Designing an antibody against an acidic site on a retrotransposon protein

An acidic surface poses a chemical problem: its carboxylates are well solvated, and a binder that displaces their water must offer suitable partners in return. Our site mixes such groups with lysines and a few hydrophobic side chains, spread over helices and loops. The target comes from the retrovirus-related Pol polyprotein of transposon TNT 1-94, from Triticinae.

Target sequence: MALRSKLDDIKKLDSSAITYFNKIKVLADTLTSIGRPLSDEEFASYVIKGLDAEYDNLAEAVHNAKPPLPPHELFSRLLFTEQRIEA

Starting antibody Fv: VH: QVQLVQSGAEVKKPGSSVKVSCKVSGGFSDRSAINWVRQAPGQGLEWMGRINTLYGTANYAQKFQGRVTITADESTSTAYMELSSLRSEDTAVYYCARRLETRGLEIWGQGTMVTVSS VL: DIQMTQSPSSLSASVGDRVTITCQASQDVRKYLNWYQHKPGKAPNLLISDASSLQTGVPSRFSGSGSGTHFTFTISSLQPEDIATYYCQHYPGPNSWTFGQGTKLEIK

Here is the predicted structure of the unmutated complex.
């Protein structure tokens, strides 16, 4: 309950993709440890939810992915998008 | 508790340049952006630009494009804003600021007064 | 660039009054609008982010609403310490950050 509320509130803002992703992953791992693991779709939704509008194209791609992106592919796309935005 | 500490007040002549520093106490850490905002006497707030301190990339407001350069030094955890070809209307208080938990600028430096006069 | 226009430019009100300030965007900015309080000699202070989210430690008499192009900032019961200039501010994704021209609030 409290962990999902924290997940809803985390935003990337000016943090790096690495820092942001790891904040969410720590909470997701905690949920797994108490028997309430997130699905890949749920995990991806939390990652996308905290992103600014400049990530809208990534968010659309993630929402349309079939099957849902596993966490490692999601991170790679997030990092790539961050680098492209800053270029 | 992260603080932004700016360099002291400056008096400059028209046509010269000014470089204001903004030191992030405790380092840049996981927050990679520093924004610059100014306020001239009797005027509103103006966003000047920002730097991503991780990538070293800066974006500038159209009004200041070509006159402003924003940089950062990771080793000293300090951002800089340099404004060139100064005019009297550049007299203002200059602030650095950053986001933290929200999309708004939550943490502000104390401000640096720059006076441009002959 | 997106322009942010505040109304009114200045106003006077009495302690206890309900105060309303508006901000108009020249284009749709969804909910990406912040409100700041700025007192002389101090740095600006963020009050409201994303149109309506009250910052931690900000009194509940402050509120914001709106989306798209029309936004409202309200002080439900004006206090003496609320004398300041108030700014709306658009934060776009990769594009310009824009402040409104400000609204100076004074006590009668």
């Amino acid at each position: 309950m409290a962990l999902r509320s924290k997940l809803d509130d985390i935003k990337k803002l000016d943090s790096s993709a690495i820092t942001y992703f790891n904040k969410i992953k720590v909470l997701a791992d905690t949920l797994t440890s108490i028997g309430r693991p997130l699905s890949d779709e749920e995990f991806a939704s939390y990652v996308i939810k905290g992103l600014d509008a400049e990530y809208d194209n990534l968010a659309e791609a993630v929402h349309n992915a079939k099957p849902p992106l596993p966490p490692h592919e999601l991170f790679s796309r997030l990092l790539f998008t961050e680098q492209r935005i800053e270029a | 508790q992260v603080q932004l500490v700016q360099s002291g007040a400056e008096v400059k002549k028209p046509g010269s340049s000014v470089k204001v520093s903004c030191k992030v106490s405790g380092g840049f850490s996981d927050r990679s952006a520093i924004n610059w905002v100014r306020q001239a006497p009797g005027q509103g707030l103006e966003w000047m630009g920002r730097i991503n301190t991780l990538y070293g990339t800066a974006n500038y407001a159209q009004k200041f494009q070509g006159r402003v350069t924003i940089t950062a030094d990771e080793s000293t955890s300090t951002a800089y804003m340099e404004l060139s070809s100064l005019r009297s209307e550049d007299t203002a208080v200059y602030y650095c600021a950053r986001r933290l938990e929200t999309r708004g600028l939550e943490i502000w430096g104390q401000g640096t007064m720059v006076t441009v006069s002959s | 660039d997106i322009q942010m226009t505040q109304s009114p430019s200045s106003l006077s009100a009495s302690v206890g009054d309900r105060v309303t300030i508006t901000c108009q965007a020249s284009q749709d900015v969804r909910k990406y609008l912040n409100w700041y309080q700025h007192k002389p000699g101090k740095a600006p202070n963020l009050l409201i982010s994303d149109a309506s989210s009250l910052q931690t430690g900000v009194p509940s008499r402050f509120s914001g609403s709106g989306s798209g192009t029309h936004f409202t900032f309200t002080i439900s019961s004006l206090q003496p310490e609320d004398i300041a200039t108030y700014y709306c501010q658009h934060y776009p994704g990769p594009n310009s950050w824009t402040f409104g021209q400000g609204t100076k609030l004074e006590i009668k």

All structures here are computed, and every verdict on binding is a prediction drawn from them, not a measurement. Numbering runs sequentially along each chain. Each mutant is built on, and compared with, the current lead, initially the starting antibody.

We begin with heavy-chain S32I and R99S, and predicted binding is greatly reduced. In the lead, heavy-chain S32 hydrogen-bonds to the backbone of target D14, while heavy-chain R99 lies against target L13 and forms salt bridges with D14 and D52. Neither replacement supplies a charge, but the mutant cannot be placed reliably, so its contacts are unknown.

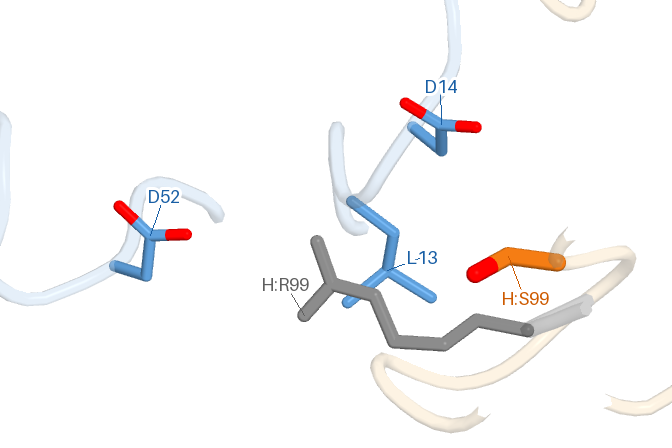
Heavy-chain R99S near target L13, D14 and D52, with the old side chain gray, the new one orange and target residues blue. In every panel, a dashed line is a polar contact in that particular model; a bond that most other predictions lack is treated as absent in the text.

Heavy-chain A33G and E101A with light-chain D50L give a poorer predicted binder. The other two positions make little contact, but heavy-chain A33 rests against target D14, which glycine hardly reaches. Losing that methyl group, or loosening the loop, may be the cost.

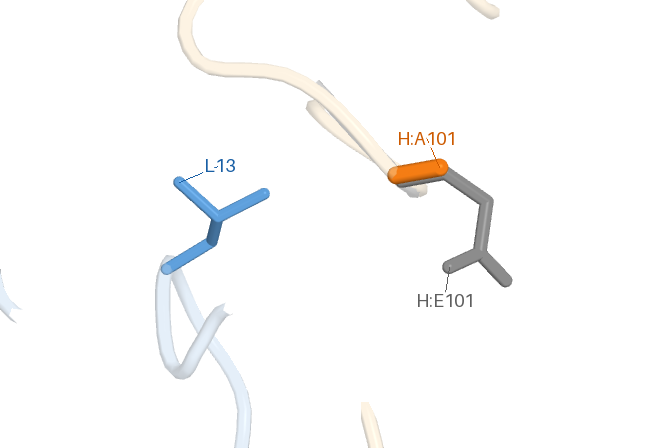
Heavy-chain E101A beside target L13.

With heavy-chain D30N, N52K and R103M, computed binding goes down. Heavy-chain K52 gains salt bridges to target E54 and E86. However, neutral N30 gives up target T19 and K23, and M103 still touches target D52 but cannot pair with its charge. Heavy-chain S32 also loses its bonds to target D14. These losses apparently outweigh the gains.

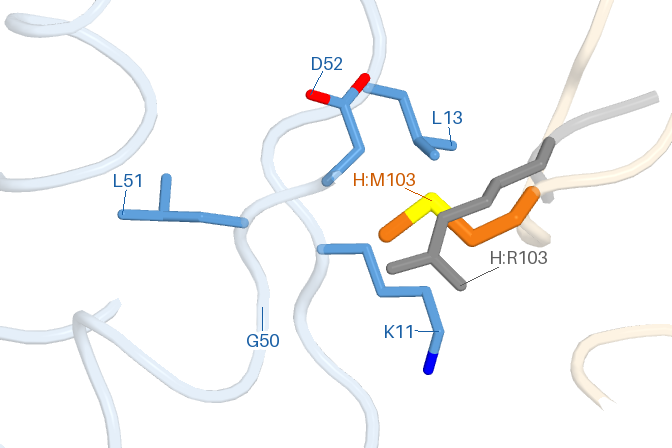
Heavy-chain R103M among target K11, L13, G50, L51 and D52.

The mutant carrying heavy-chain S32G and light-chain N95K is predicted to bind more tightly. Glycine keeps the backbone-to-backbone bond with target D14, though the hydroxyl's bond is gone. Where asparagine made no lasting contact, the longer lysine reaches target I85 and E86 and hydrogen-bonds to the I85 backbone. Heavy-chain L54 also settles against target S16. The lysine's reach is a plausible explanation, and both swaps enter the current lead.

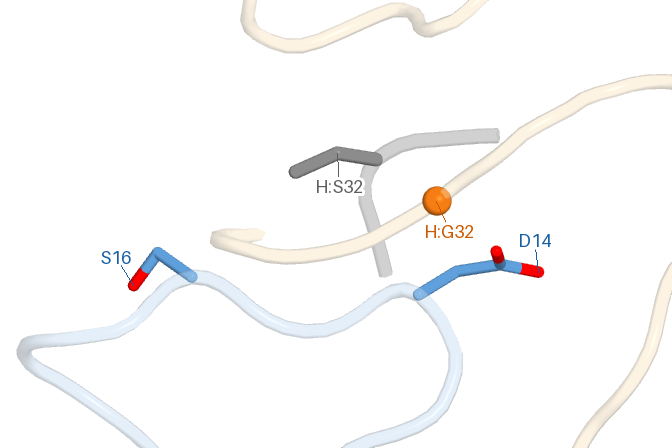
Heavy-chain S32G near target D14 and S16.

Next come heavy-chain G32R and R50L with light-chain Y32N, and this mutant is predicted to bind far worse. Heavy-chain R32 leans on target D14 without a salt bridge, and the backbone bond disappears. Leucine cannot replace the salt bridge from heavy-chain R50 to target E86, and light-chain N32 loses the ring's contact with target A53.

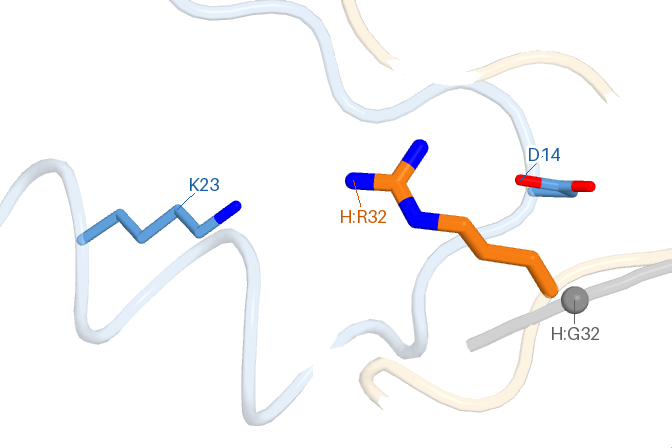
Heavy-chain G32R with target D14 and K23.

Heavy-chain G32S and R50T, together with light-chain R30L, make a much poorer predicted binder. Serine recovers its original bonding to target D14, but the other swaps remove salt bridges to target E86 and D56. Leaving those acids without their arginines is the likelier cause.

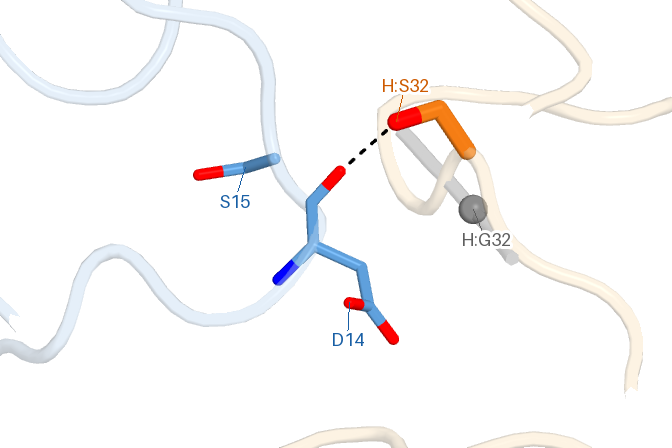
Heavy-chain G32S beside target D14 and S15.

For heavy-chain R31D and Y55K, predicted binding is reduced. D31 makes closer contact with target S15. The tyrosine had covered target E82, Q83 and E86 and hydrogen-bonded to E82; lysine pairs with both glutamates but covers less. Heavy-chain R50 switches from target E86 to D14, and heavy-chain N52 loses its bond to E86. An added positive charge can evidently disturb an existing network.

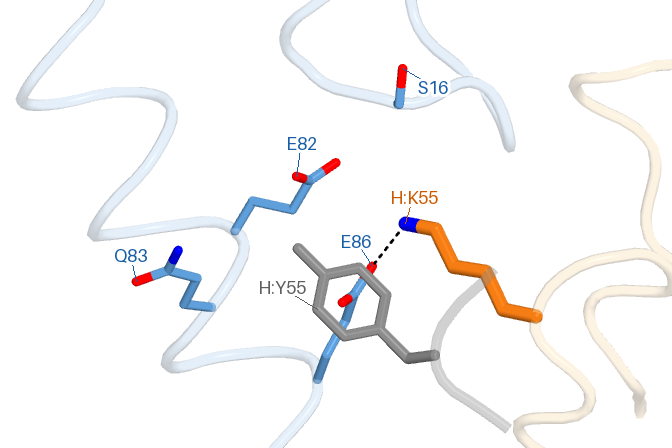
Heavy-chain Y55K with target S16, E82, Q83 and E86.

Computed binding goes down sharply with heavy-chain R50K and R99Y plus light-chain Y91S. These swaps alter the partners of target E86, D14 and D52 all at once, including the light-chain tyrosine that hydrogen-bonds to D52. No dependable model of the complex emerges, so we cannot apportion the damage.

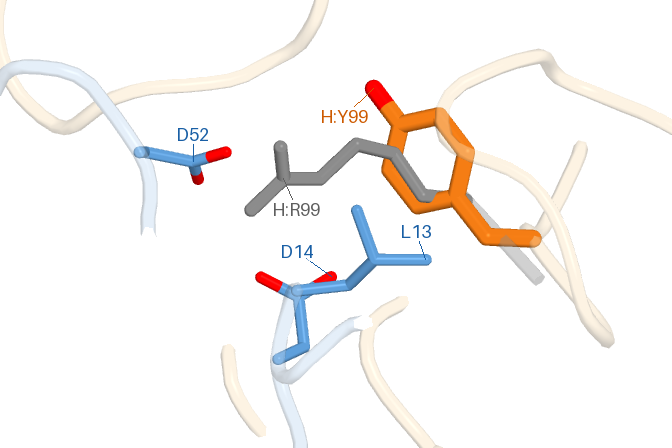
Heavy-chain R99Y near target L13, D14 and D52.

Heavy-chain R50S, L54M and L100Q yield a mutant predicted to bind much more weakly. M54 still touches target S16, and position 100 still only grazes target L13. Serine, however, makes no bond to target E86, and light-chain K95 lets go of target I85. Suspicion again falls on the missing arginine.

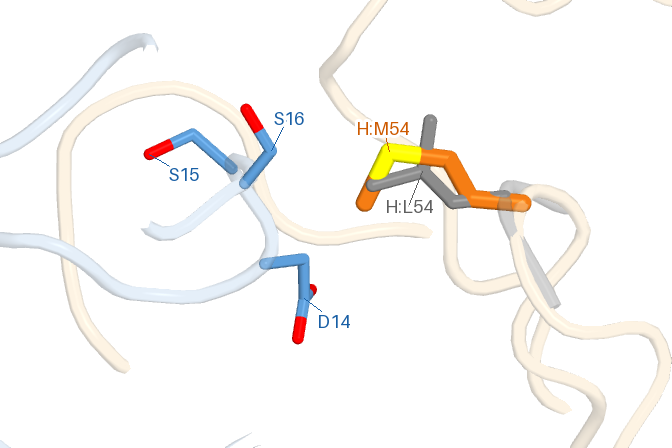
Heavy-chain L54M near target D14, S15 and S16.

With heavy-chain R50K, N52Y and L100V, predicted binding falls steeply. V100 remains marginal. K50 keeps the charge but fails to engage target E86, perhaps because lysine lacks arginine's reach and forked hydrogen-bonding head. Y52 touches E86 without asparagine's hydrogen bond, and heavy-chain T57 loses its bond there too. Backbone bonds to target D14 and I85 also go.

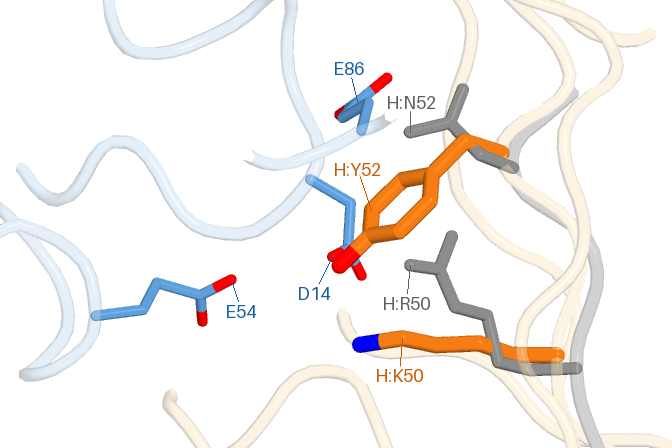
Heavy-chain N52Y and R50K with target D14, E54 and E86.

The pair heavy-chain L54Y and R99K is predicted to bind worse. Tyrosine touches target S16 as leucine did. Lysine retains target L13 and the salt bridge to D14, but drops D52. Arginine's broad guanidinium seems better able to span both aspartates.

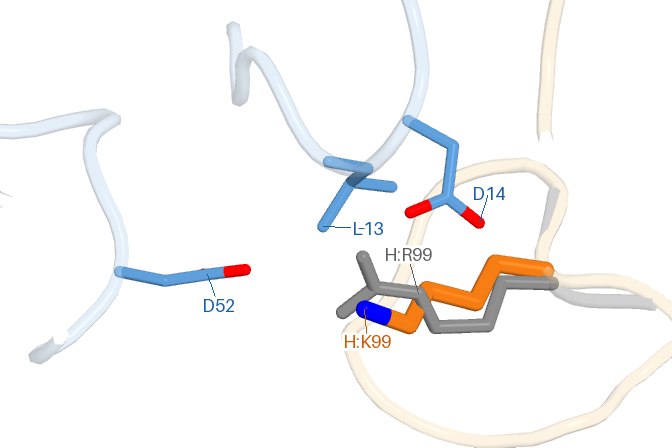
Heavy-chain R99K with target L13, D14 and D52.

Heavy-chain R50E, E101Q and R103Y produce a far poorer predicted binder. There is no trustworthy structure to inspect, but the chemistry is suggestive. E50 puts a negative charge where target E86 had a positive partner, and tyrosine replaces an arginine that bonded to target D52 and the L51 backbone. E101 had been peripheral.

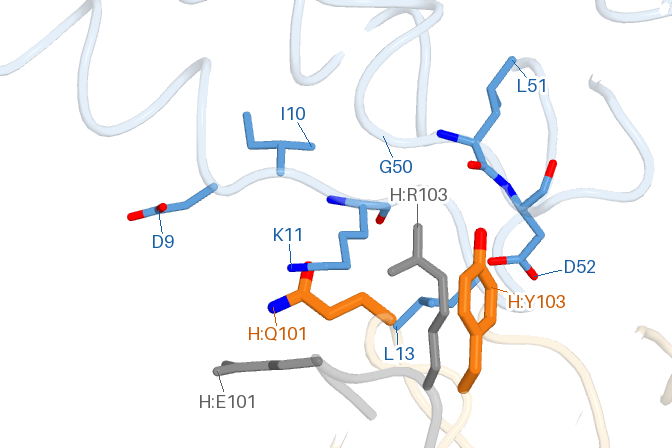
Heavy-chain R103Y and E101Q, overlaid on the lead's pose, near target D9, K11, L13, L51 and D52.

When heavy-chain R31D and L105F are combined with light-chain Y91K, predicted binding is improved. Heavy-chain D31 rests on target S15, while F105 stays off the target. Light-chain K91 trades tyrosine's hydrogen bond to target D52 for a salt bridge to E54. Light-chain P94 now reaches target I85, and light-chain K95 adds a bond to the target E86 backbone. R31D also appeared in a weaker mutant, so context seems to matter. All three swaps join the current lead.

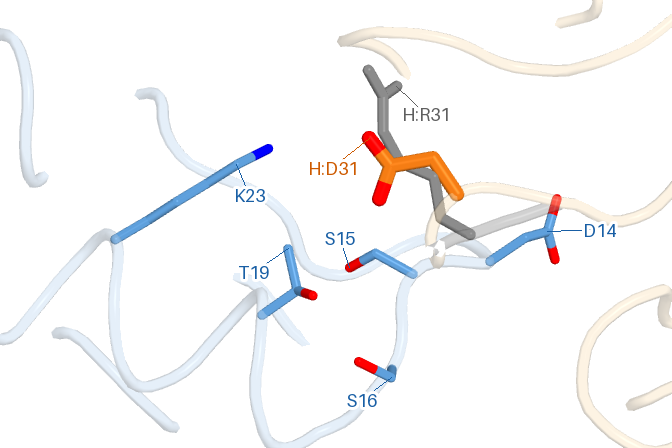
Heavy-chain R31D with target D14, S15, S16, T19 and K23.

After heavy-chain D30T, A33R and R99Y, the antibody is predicted to bind far more weakly, and its position on the target is uncertain. In the lead, heavy-chain D30 hydrogen-bonds to target S16 and T19. Threonine may not reproduce this, a bulky arginine may crowd target D14, and the charge at heavy-chain 99 is gone.

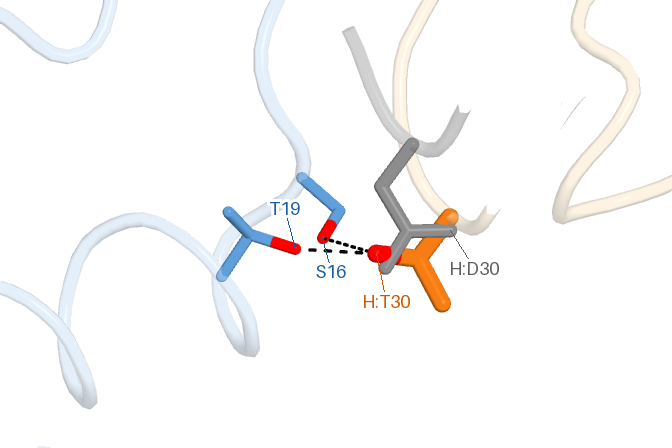
Heavy-chain D30T beside target S16 and T19.

Heavy-chain D31M, Y55G and R99N send computed binding sharply down. Again the complex cannot be modelled with assurance. The swaps change the contact with target S15, remove the ring covering target E82, Q83 and E86, and take away the positive partner shared by target D14 and D52.

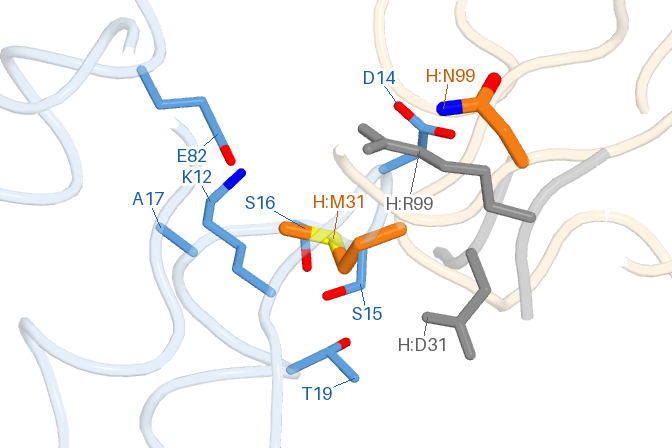
Heavy-chain D31M and R99N, overlaid on the lead's pose, near target D14, S15, S16, T19 and E82.

With heavy-chain L100T and T102S, predicted binding is essentially unchanged. Both positions only brush target L13, before and after, which probably explains their tolerance of smaller, polar side chains. The current lead stands.

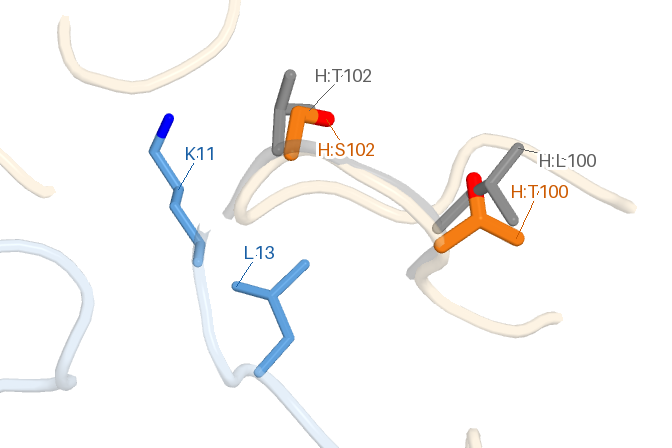
Heavy-chain T102S and L100T near target K11 and L13.

Heavy-chain T102A with light-chain K91Y and K95R is predicted to bind more weakly. The restored tyrosine loses the salt bridge to target E54 without regaining D52. Light-chain R95 takes over E54 and keeps the target I85 backbone bond, but gives up lysine's bonds to the E86 and A87 backbone. Since heavy-chain 102 is peripheral, the light-chain swaps are the likelier cause.

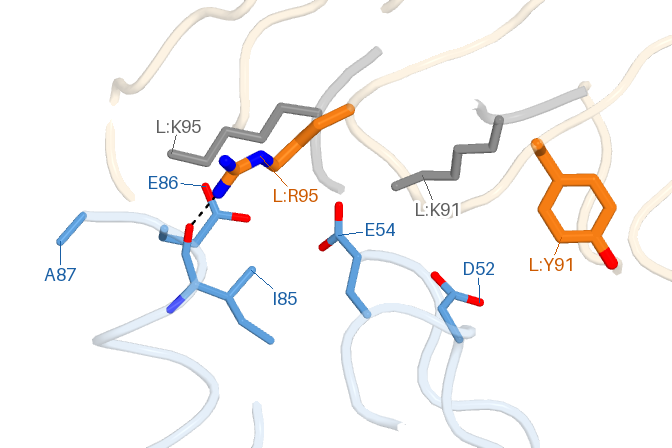
Light-chain K95R and K91Y with target D52, E54, I85, E86 and A87.

Heavy-chain D31E and light-chain D50W leave predicted binding about the same. The longer glutamate reaches target T19 as well as S15, while tryptophan finds no lasting contact. Light-chain Y32 gains a bond to target D52, but heavy-chain D30 loses bonds to target T19 and the S16 backbone. These changes may cancel, and neither swap is kept.

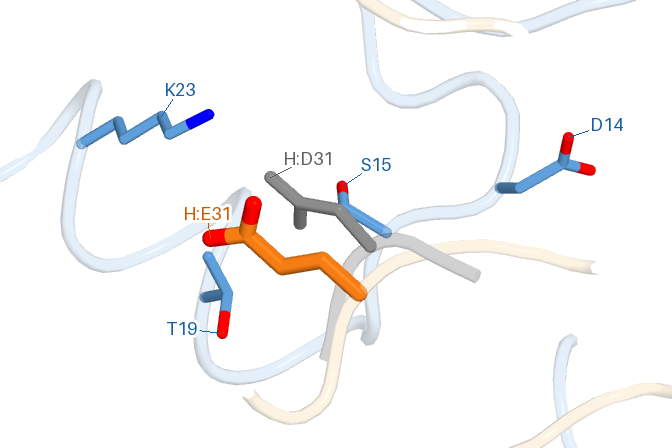
Heavy-chain D31E near target D14, S15, T19 and K23.

The best design therefore carries heavy-chain R31D, S32G and L105F with light-chain Y91K and N95K. It is predicted to bind far better than the starting antibody, and its interface is modelled with confidence.

Final antibody Fv: VH: QVQLVQSGAEVKKPGSSVKVSCKVSGGFSDDGAINWVRQAPGQGLEWMGRINTLYGTANYAQKFQGRVTITADESTSTAYMELSSLRSEDTAVYYCARRLETRGFEIWGQGTMVTVSS VL: DIQMTQSPSSLSASVGDRVTITCQASQDVRKYLNWYQHKPGKAPNLLISDASSLQTGVPSRFSGSGSGTHFTFTISSLQPEDIATYYCQHKPGPKSWTFGQGTKLEIK

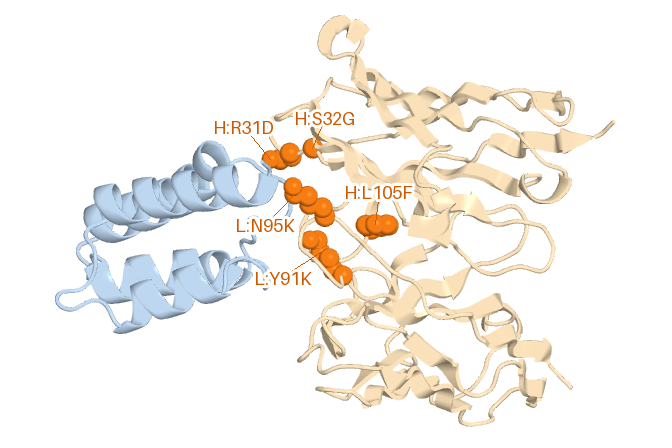
The whole final complex, with the target pale blue, the antibody pale orange and side chains that differ from the start as orange spheres.

What does this target want? The predictions favor well-placed positive charges: heavy-chain R50 facing target E86, heavy-chain R99 spanning target D14 and D52, heavy-chain R103 on target D52, and light-chain R30 and K91 on target D56 and E54. Light-chain 95 suits a lysine that reaches the target backbone from I85 to A87. Around target E82 and E86, they favor the hydrogen bonding of heavy-chain N52 and T57 and the ring of heavy-chain Y55. Along target D14 to T19, they favor small residues at heavy-chain 32 and 33, aspartate at 30 and either acid at 31. Heavy-chain 100 and 102 appear tolerant.

Because swaps always came in groups, these assignments remain inferences. The most consistent warning is against replacing heavy-chain R50 or R99, even with lysine, since every mutant that does so is a poorer predicted binder. Also avoid adding a positive charge at the expense of an established hydrogen-bond network.